# Designing a nanobody against an AraC family regulator

The target is an AraC family transcriptional regulator from Caballeronia insecticola, possibly a single domain of it.

Target sequence: MASFTTFTQRPSINDMRLSIFALDGVFDTGLTALLDTFATANELAALQGFDAAPVEVNLVGVRRRVRTALGFSAMVEPLSAVRQPDWVVVPARHAN

Starting nanobody, numbered sequentially along the chain: EVQLVESGGGLVQAGGSLRLSCVASGIMIDDHLMAWYRQPPGNERDWVATIIEDYTDYADSVKGRFTVSRDNAKNTLYLQMNSLEPEDTATYYCWDYFYYIWGQGTLVTVSS

The predicted pose of the binder on its target:
Amino acid sequence: MASFTTFTQRPSINDMRLSIFALDGVFDTGLTALLDTFATANELAALQGFDAAPVEVNLVGVRRRVRTALGFSAMVEPLSAVRQPDWVVVPARHAN
Amino acid sequence: EVQLVESGGGLVQAGGSLRLSCVASGIMIDDHLMAWYRQPPGNERDWVATIIEDYTDYADSVKGRFTVSRDNAKNTLYLQMNSLEPEDTATYYCWDYFYYIWGQGTLVTVSS
């Protein structure tokens, strides 16, 4: 079962903050595609000399680790340990 | 103004039950990522339970005894606490991650 949830939309004076909220069973491809996409976008912006601040991406969860659908473990930040996000994305997961 | 207000705490004997409520005002909590935390006396705030849409998860120490749920019509988050133990004594806080807002807490005391 896949789920997506509401984005938080507030003006940010300094930078754009994205939280990727990972639940146990998260599909590896979905998680890594999101991580790679924003990392690549930030790198390309820097290479092109744009003055915009990079997107701050936080991988967050309920515990300190999350187990992916394929069985990998990833370290995550507790929800309360990161700054208030501008956007929250919940990648799809294996519901069973 | 956005507020979360917890209620339902109190004194209960070990083995008893309580239901905590967290009423939201100024926002709609439909399908928000929300959580319950607790702070035992003299200790740090610990995670208890999380809910987003229909997904729930629990700290190992409360799994099977506590149930988090949400009533969107009443804009209220609940924590049903069964089989309470003295180590469950704490101030319980409601948290909405999307708005990054905490309630002021409700005290639960479990006596032996």
């Amino acid at each position: 079962m896949a789920s997506f949830t509401t984005f938080t939309q507030r003006p940010s004076i300094n930078d754009m903050r994205l939280s990727i909220f990972a639940l146990d069973g998260v599909f590896d491809t979905g998680l890594t595609a999101l991580l790679d996409t924003f990392a690549t976008a930030n790198e390309l912006a820097a290479l092109q000399g744009f003055d915009a601040a990079p997107v701050e991406v936080n991988l967050v969860g309920v515990r300190r680790r999350v187990r992916t659908a394929l069985g990998f473990s990833a370290m995550v930040e507790p929800l309360s340990a990161v700054r208030q996000p501008d956007w929250v994305v919940v990648p799809a997961r294996h519901a069973n | 103004e956005v507020q979360l207000v917890e209620s339902g705490g109190g004194l209960v004997q070990a083995g008893g039950s309580l239901r905590l409520s967290c009423v939201a005002s100024g926002i709609m909590i439909d399908d928000h990522l929300m959580a319950w935390y607790r702070q035992p006396p003299g200790n740090e705030r610990d995670w208890v339970a999380t809910i987003i849409e229909d997904y729930t998860d629990y700290a190992d120490s409360v799994k099977g005894r506590f149930t988090v749920s949400r009533d969107n019509a009443k804009n209220t988050l609940y924590l049903q606490m069964n089989s309470l133990e003295p180590e469950d004594t704490a101030t319980y806080y409601c948290w909405d991650y999307f708005y990054y807002i905490w309630g002021q807490g409700t005290l639960v005391t479990v006596s032996s």

All structures and binding effects here are computed predictions, so experiments might show something different.

## Asp57Asn and Tyr99Glu

The binder's Asp57, in CDR2, forms a salt bridge with target Arg63, while Tyr99, in CDR3, makes a backbone hydrogen bond to target Gln84. The predicted effect of these swaps on binding is negative, so the starting design remains the incumbent, the best so far. No reliable pose emerges, but removing the charge opposite Arg63 is a plausible cost.

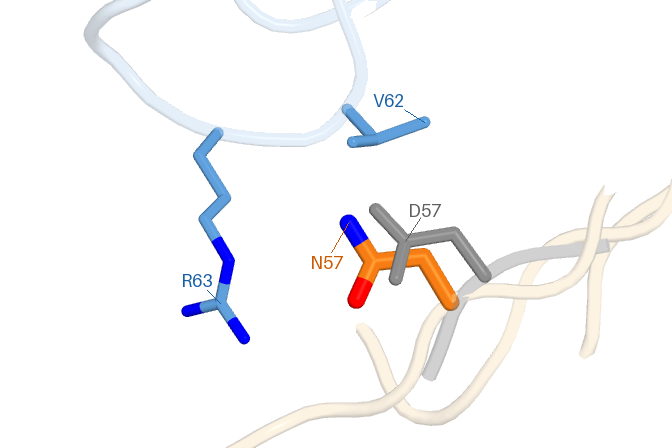
Asp57Asn near Val62 and Arg63, with the old side chain gray, the new one orange and target residues blue. Only one of the repeated predictions is pictured each time, with dashes for its possible hydrogen bonds; some don't hold up in repeat predictions, and the text doesn't count them.

## Phe98Asn, Tyr99Gln and Tyr100Phe

In CDR3, Phe98 touches target Thr5 and Val88, Tyr99 bonds to target Gln84, and Tyr100 touches Gln84 while hydrogen-bonding to target Val82's backbone. The computed effect on binding is favorable, and this variant becomes the incumbent.

Asn98 hydrogen-bonds to target Thr6 and touches Thr8, and both it and Gln99 make backbone bonds to Gln84. Phe100 lies across target Arg83, Gln84 and Pro85. Broader ring packing may help, though no swap earns the credit alone.

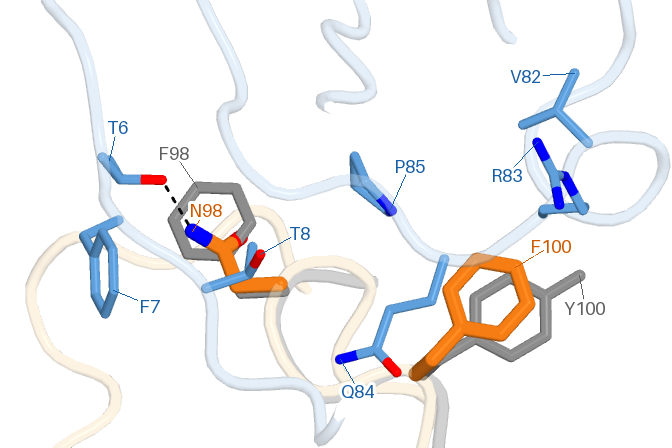
Phe98Asn and Tyr100Phe near target residues Thr6 to Thr8 and Val82 to Pro85.

## Tyr97Ser

Tyr97, in CDR3, hydrogen-bonds to target Ser19 and nestles among Leu79, Val82, Pro85 and Val88. Tyr97Ser greatly weakens predicted binding and is discarded. The variant cannot be placed confidently. Serine keeps a hydroxyl, but probably neither reaches Ser19 nor fills this hydrophobic pocket.

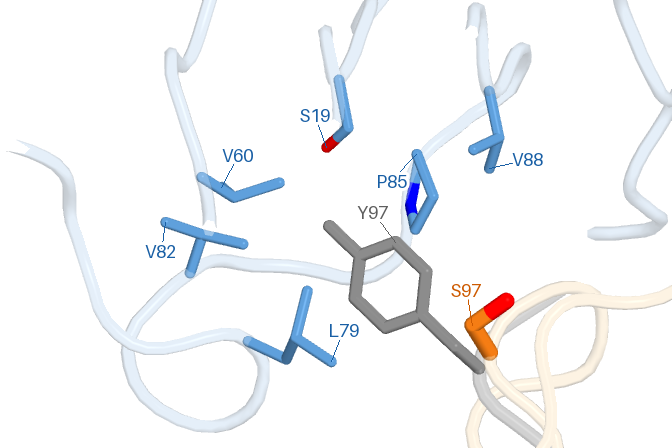
Tyr97Ser, overlaid on the incumbent's pose, near target Ser19, Leu79 and Val88.

## Thr50Ile and Tyr97Leu

Thr50, in CDR2, touches target Phe21 and Val62, while Tyr97 occupies its pocket. All told, this variant is predicted to bind more weakly, and the incumbent stays.

Ile50 keeps both partners. Leu97 touches target Phe21, Leu79 and Val88 but misses Ser19, Val82 and Pro85, and the binder's Leu33 and Ile52 also lose packing. Hydrophobicity alone seems insufficient at position 97.

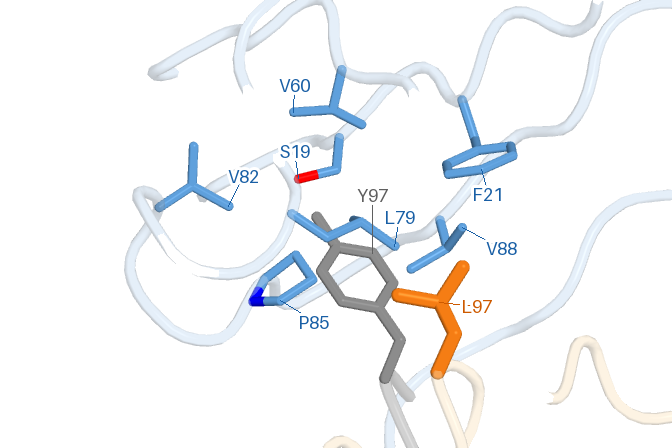
Tyr97Leu near target Ser19, Phe21, Leu79 and Val88.

## Ile52Tyr and Tyr55Leu

In CDR2, Ile52 rests against target Phe4 and Phe21, and Tyr55 against target Leu23. The modelled effect on binding is strongly negative, and both swaps are dropped. Tyrosine may be too bulky at position 52, but without a trustworthy pose that remains a guess.

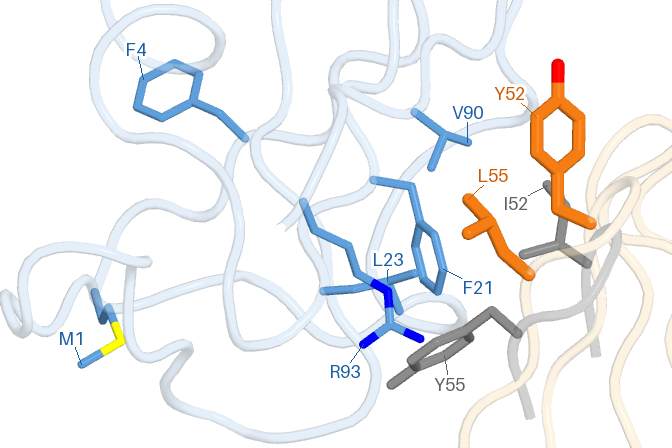
Ile52Tyr and Tyr55Leu near target Phe4, Phe21, Leu23 and Arg93.

## Ala35Val and Asp57Glu

Ala35, in CDR1, has no steady contact, while Asp57 pairs with target Arg63. The predicted effect on binding is favorable, giving a new incumbent.

Val35 grazes target Leu79, Glu57 keeps the salt bridge, and the binder's framework Asp60 regains one with Arg63. Glutamate's longer reach may suit this charge cluster, although Val35 could also contribute.

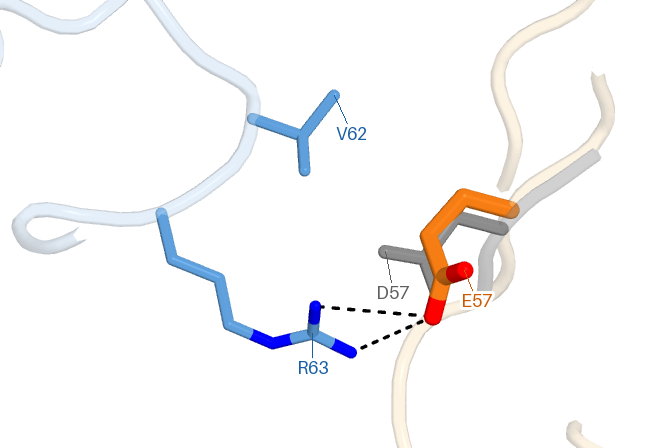
Asp57Glu near target Val62 and Arg63.

## Glu53Met and Glu57Trp

In CDR2, Glu53 has no lasting partner, while Glu57 pairs with target Arg63. These swaps weaken computed binding and are not kept.

Met53 remains unengaged. Trp57 trades the salt bridge for contact with target Leu23 and Val62, while the binder's Ile52 and Tyr55 lose packing. The large ring probably displaces its neighbors.

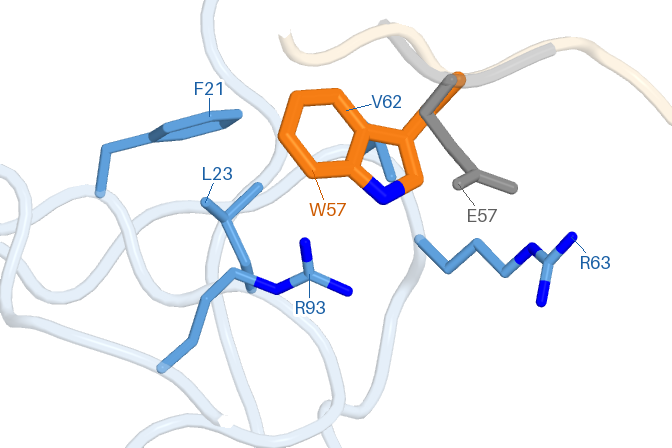
Glu57Trp near target Leu23, Val62 and Arg63.

## Val35Tyr, Asn98Thr and Phe100Leu

Val35 brushes target Leu79, Asn98 makes a backbone bond to target Gln84, and Phe100 covers target Arg83 to Pro85. All told, this variant is expected to bind far more weakly, so the incumbent stands. There is no dependable pose, leaving crowding at 35 and ring loss at 100 as possibilities.

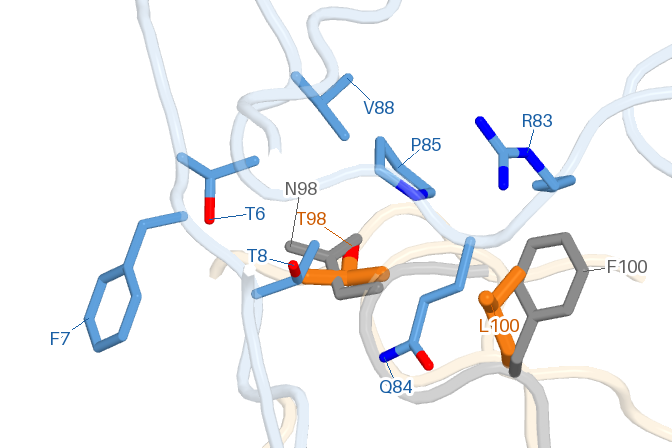
Asn98Thr and Phe100Leu, overlaid on the incumbent's pose, near target Thr6, Gln84 and Pro85.

## Glu53Asp and Tyr97Leu

Glu53 lacks a steady contact, whereas Tyr97 fills the pocket beside target Ser19. The predicted effect on binding is strongly negative, and the pair is rejected. No clear pose forms. Leu97 is the likelier culprit, having appeared in an earlier loss, but the contacts do not explain the steeper drop.

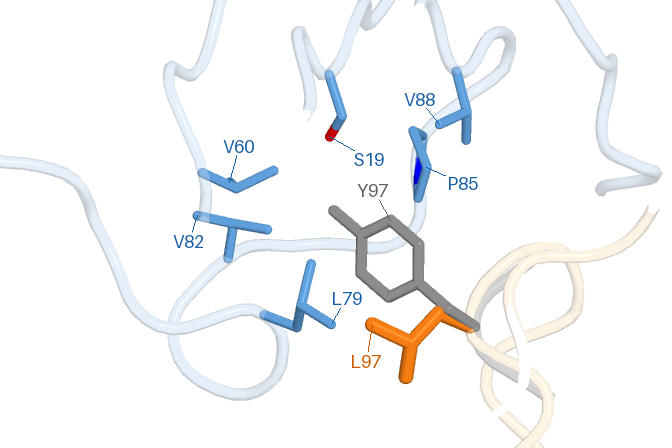
Tyr97Leu, overlaid on the incumbent's pose, near target Ser19, Val82 and Pro85.

## Glu57Phe and Tyr97His

Glu57 pairs with target Arg63, and Tyr97 bonds to target Ser19 within its pocket. The computed effect on binding is highly detrimental, and the incumbent holds.

Phe57 touches target Leu23 and Arg93, but the salt bridge and several other CDR2 contacts disappear. His97 still bonds to Ser19 yet misses target Val82 and Val88. Lost charge and thinner packing probably both matter.

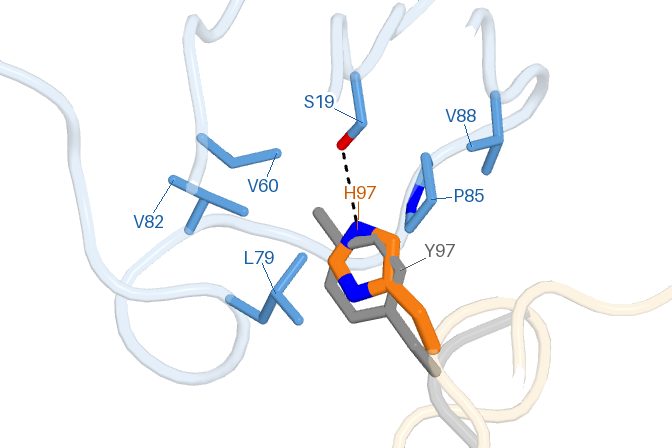
Tyr97His near target Ser19, Leu79 and Pro85.

## His32Phe and Phe100Gln

His32, in CDR1, makes no consistent contact, while Phe100 lies on target Arg83 to Pro85. These swaps sharply weaken predicted binding and are dropped. The pose is uncertain, but flexible, polar glutamine presumably substitutes poorly for a flat ring.

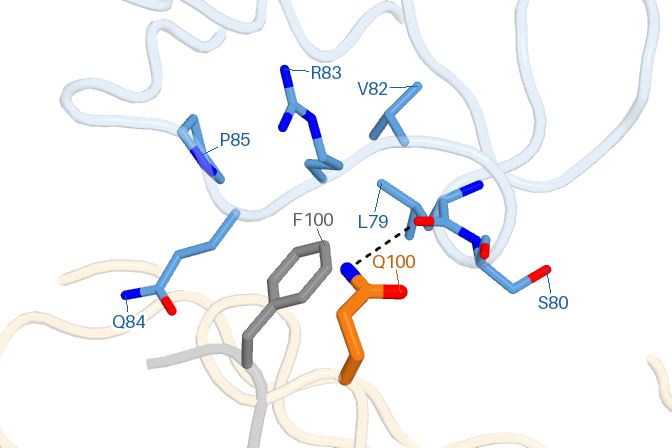
Phe100Gln near target Arg83, Gln84 and Pro85.

## Leu33Ile and Tyr55Ala

Leu33, in CDR1, spans target Phe21 and Leu79, while Tyr55 touches target Leu23 and Arg93. All told, this variant is predicted to bind more weakly, and is set aside.

Ile33 retains only Phe21, Ala55 scarcely reaches either partner, and the binder's Thr50 loses Phe21. Reduced packing is the likely cause.

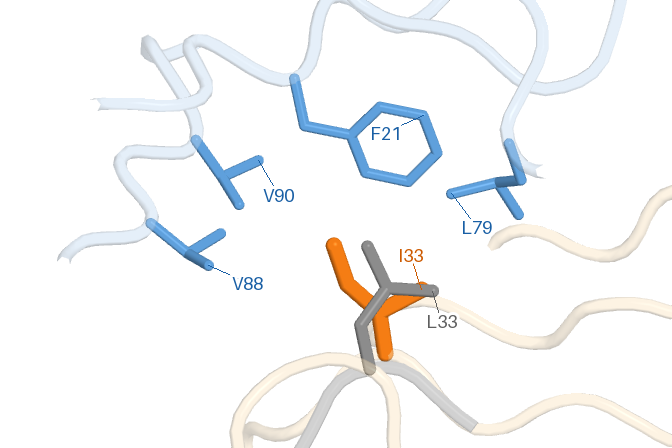
Leu33Ile near target Phe21 and Leu79.

## Glu53Ser and Phe100Ala

Glu53 has no regular partner, while Phe100 covers target Arg83 to Pro85. The modelled effect on binding is strongly negative, leaving the incumbent unchanged.

Ser53 stays unengaged, and Ala100 touches only target Gln84. The binder's Thr50, Ile52 and Glu57 also lose contacts, suggesting that the ring helps seat the whole interface.

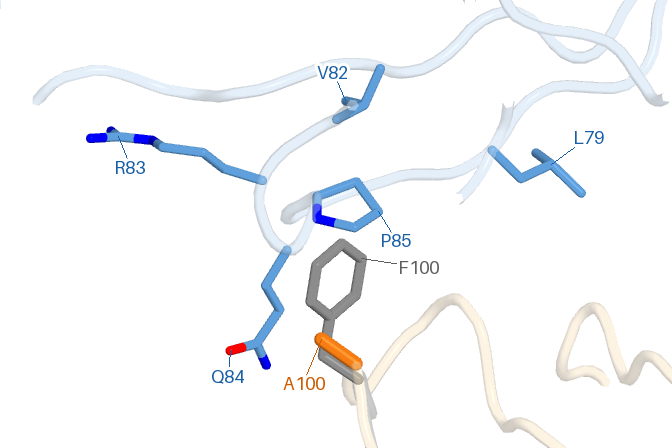
Phe100Ala near target Arg83, Gln84 and Pro85.

## Asp31Ser and Tyr55Glu

Asp31, in CDR1, has no steady contact, while Tyr55 leans on target Leu23 and Arg93. The predicted effect on binding is favorable, and both swaps carry forward.

Ser31 stays uninvolved. Glu55 keeps Leu23 and forms a salt bridge with Arg93, as the binder's Glu57 now does too. Pairing that arginine with carboxylates probably explains the gain.

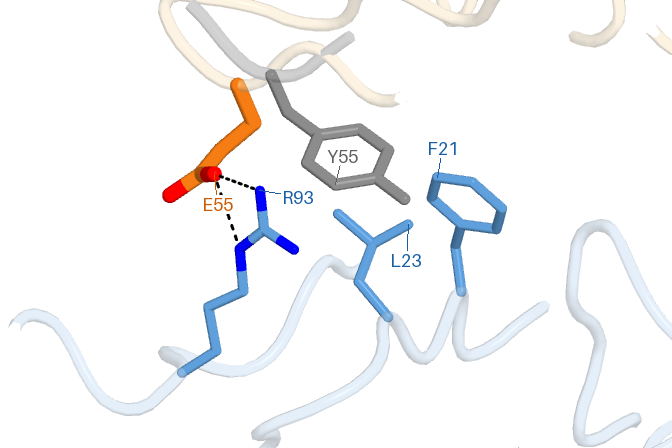
Tyr55Glu near target Phe21, Leu23 and Arg93.

## Leu33Ile and Thr56Pro

Leu33 touches target Phe21 and Leu79, while Thr56, in CDR2, makes a backbone hydrogen bond to target Arg93. These swaps greatly weaken computed binding and are discarded.

Ile33 again misses Leu79, perhaps because it branches nearer the backbone. Pro56 loses the bond and may distort the loop. Elsewhere, Ile52 gains target Leu23 and Tyr97 loses target Val82.

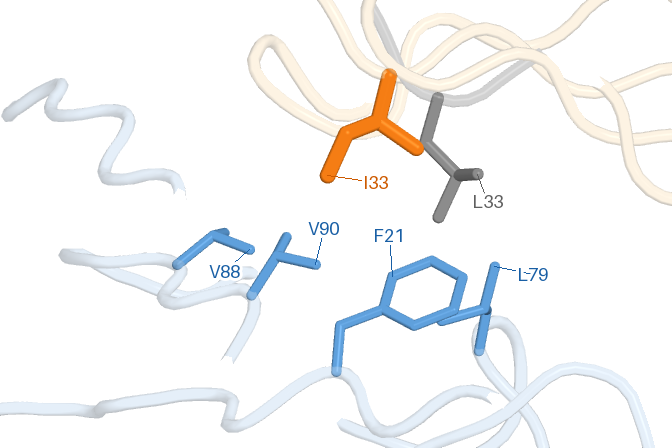
Leu33Ile near target Phe21, Leu79, Val88 and Val90.

## Ile52Val, Glu55Thr and Asn98Val

Ile52 touches target Phe21 and Val90, Glu55 engages target Leu23 and Arg93, and Asn98 bonds to target Gln84. All told, this variant is expected to bind more weakly, so the incumbent stays.

Val98 preserves the backbone bond. The likelier costs are Val52 losing Val90 and Thr55 losing the salt bridge.

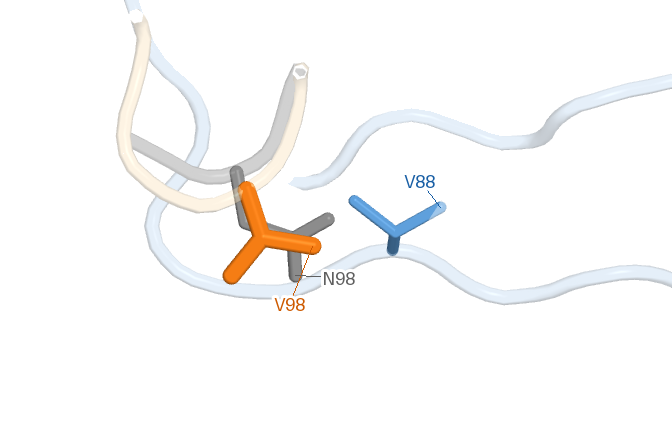
Asn98Val near target Val88.

## Phe100Trp

Phe100 rests on target Arg83, Gln84 and Pro85. The predicted effect of Phe100Trp on binding is positive, making this variant the incumbent.

Trp100 keeps those partners and adds target Val82, which the binder's Tyr97 relinquishes. This swap is isolated, so the gain is its own, probably through the larger ring's coverage.

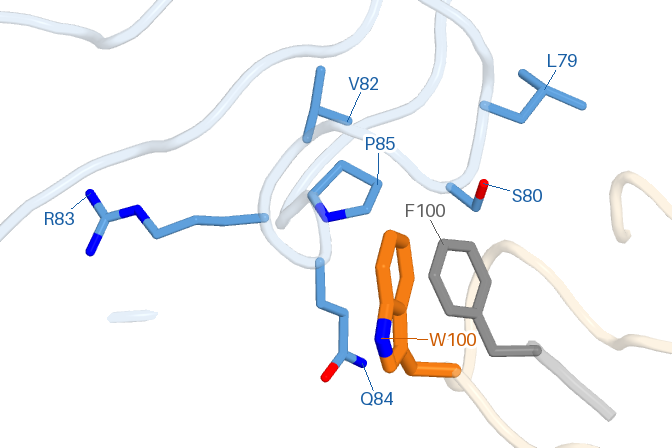
Phe100Trp near target Val82, Arg83, Gln84 and Pro85.

## What this target wants from a binder

The best design overall carries Asp31Ser, Ala35Val, Tyr55Glu, Asp57Glu, Phe98Asn, Tyr99Gln and Tyr100Trp. It has a confidently modelled interface and far better predicted binding than the start.

Final sequence: EVQLVESGGGLVQAGGSLRLSCVASGIMIDSHLMVWYRQPPGNERDWVATIIEDETEYADSVKGRFTVSRDNAKNTLYLQMNSLEPEDTATYYCWDYNQWIWGQGTLVTVSS

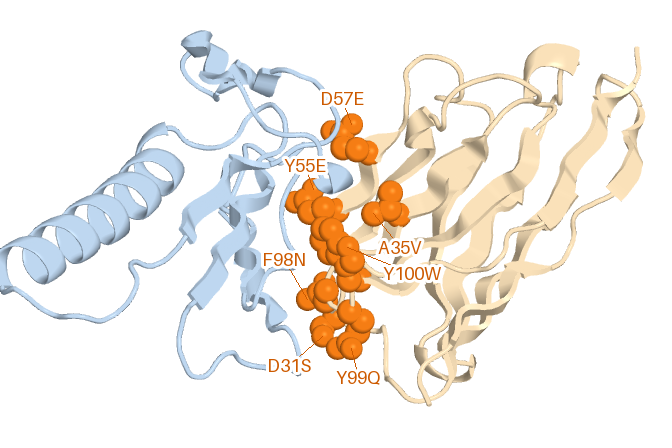
The final complex, with the target pale blue, the binder pale orange and side chains changed from the start as orange spheres.

The predictions favor aromatic anchors in CDR3: Tyr97, combining pocket packing with a hydrogen bond to target Ser19, and Trp100, covering target Val82 to Pro85. Binder positions 98 and 99 make backbone bonds to target Gln84 with varied side chains.

They also favor acids at binder positions 55, 57 and 60, facing target Arg63 and Arg93, with the binder's Leu33, Thr50 and Ile52 retained around target Phe21.

Avoid shrinking the anchors, removing the charges at 55 and 57, or introducing isoleucine at 33, proline at 56 or tyrosine at 35 or 52. Apart from Tyr97Ser, these cautions come from combined swaps, so individual blame remains uncertain.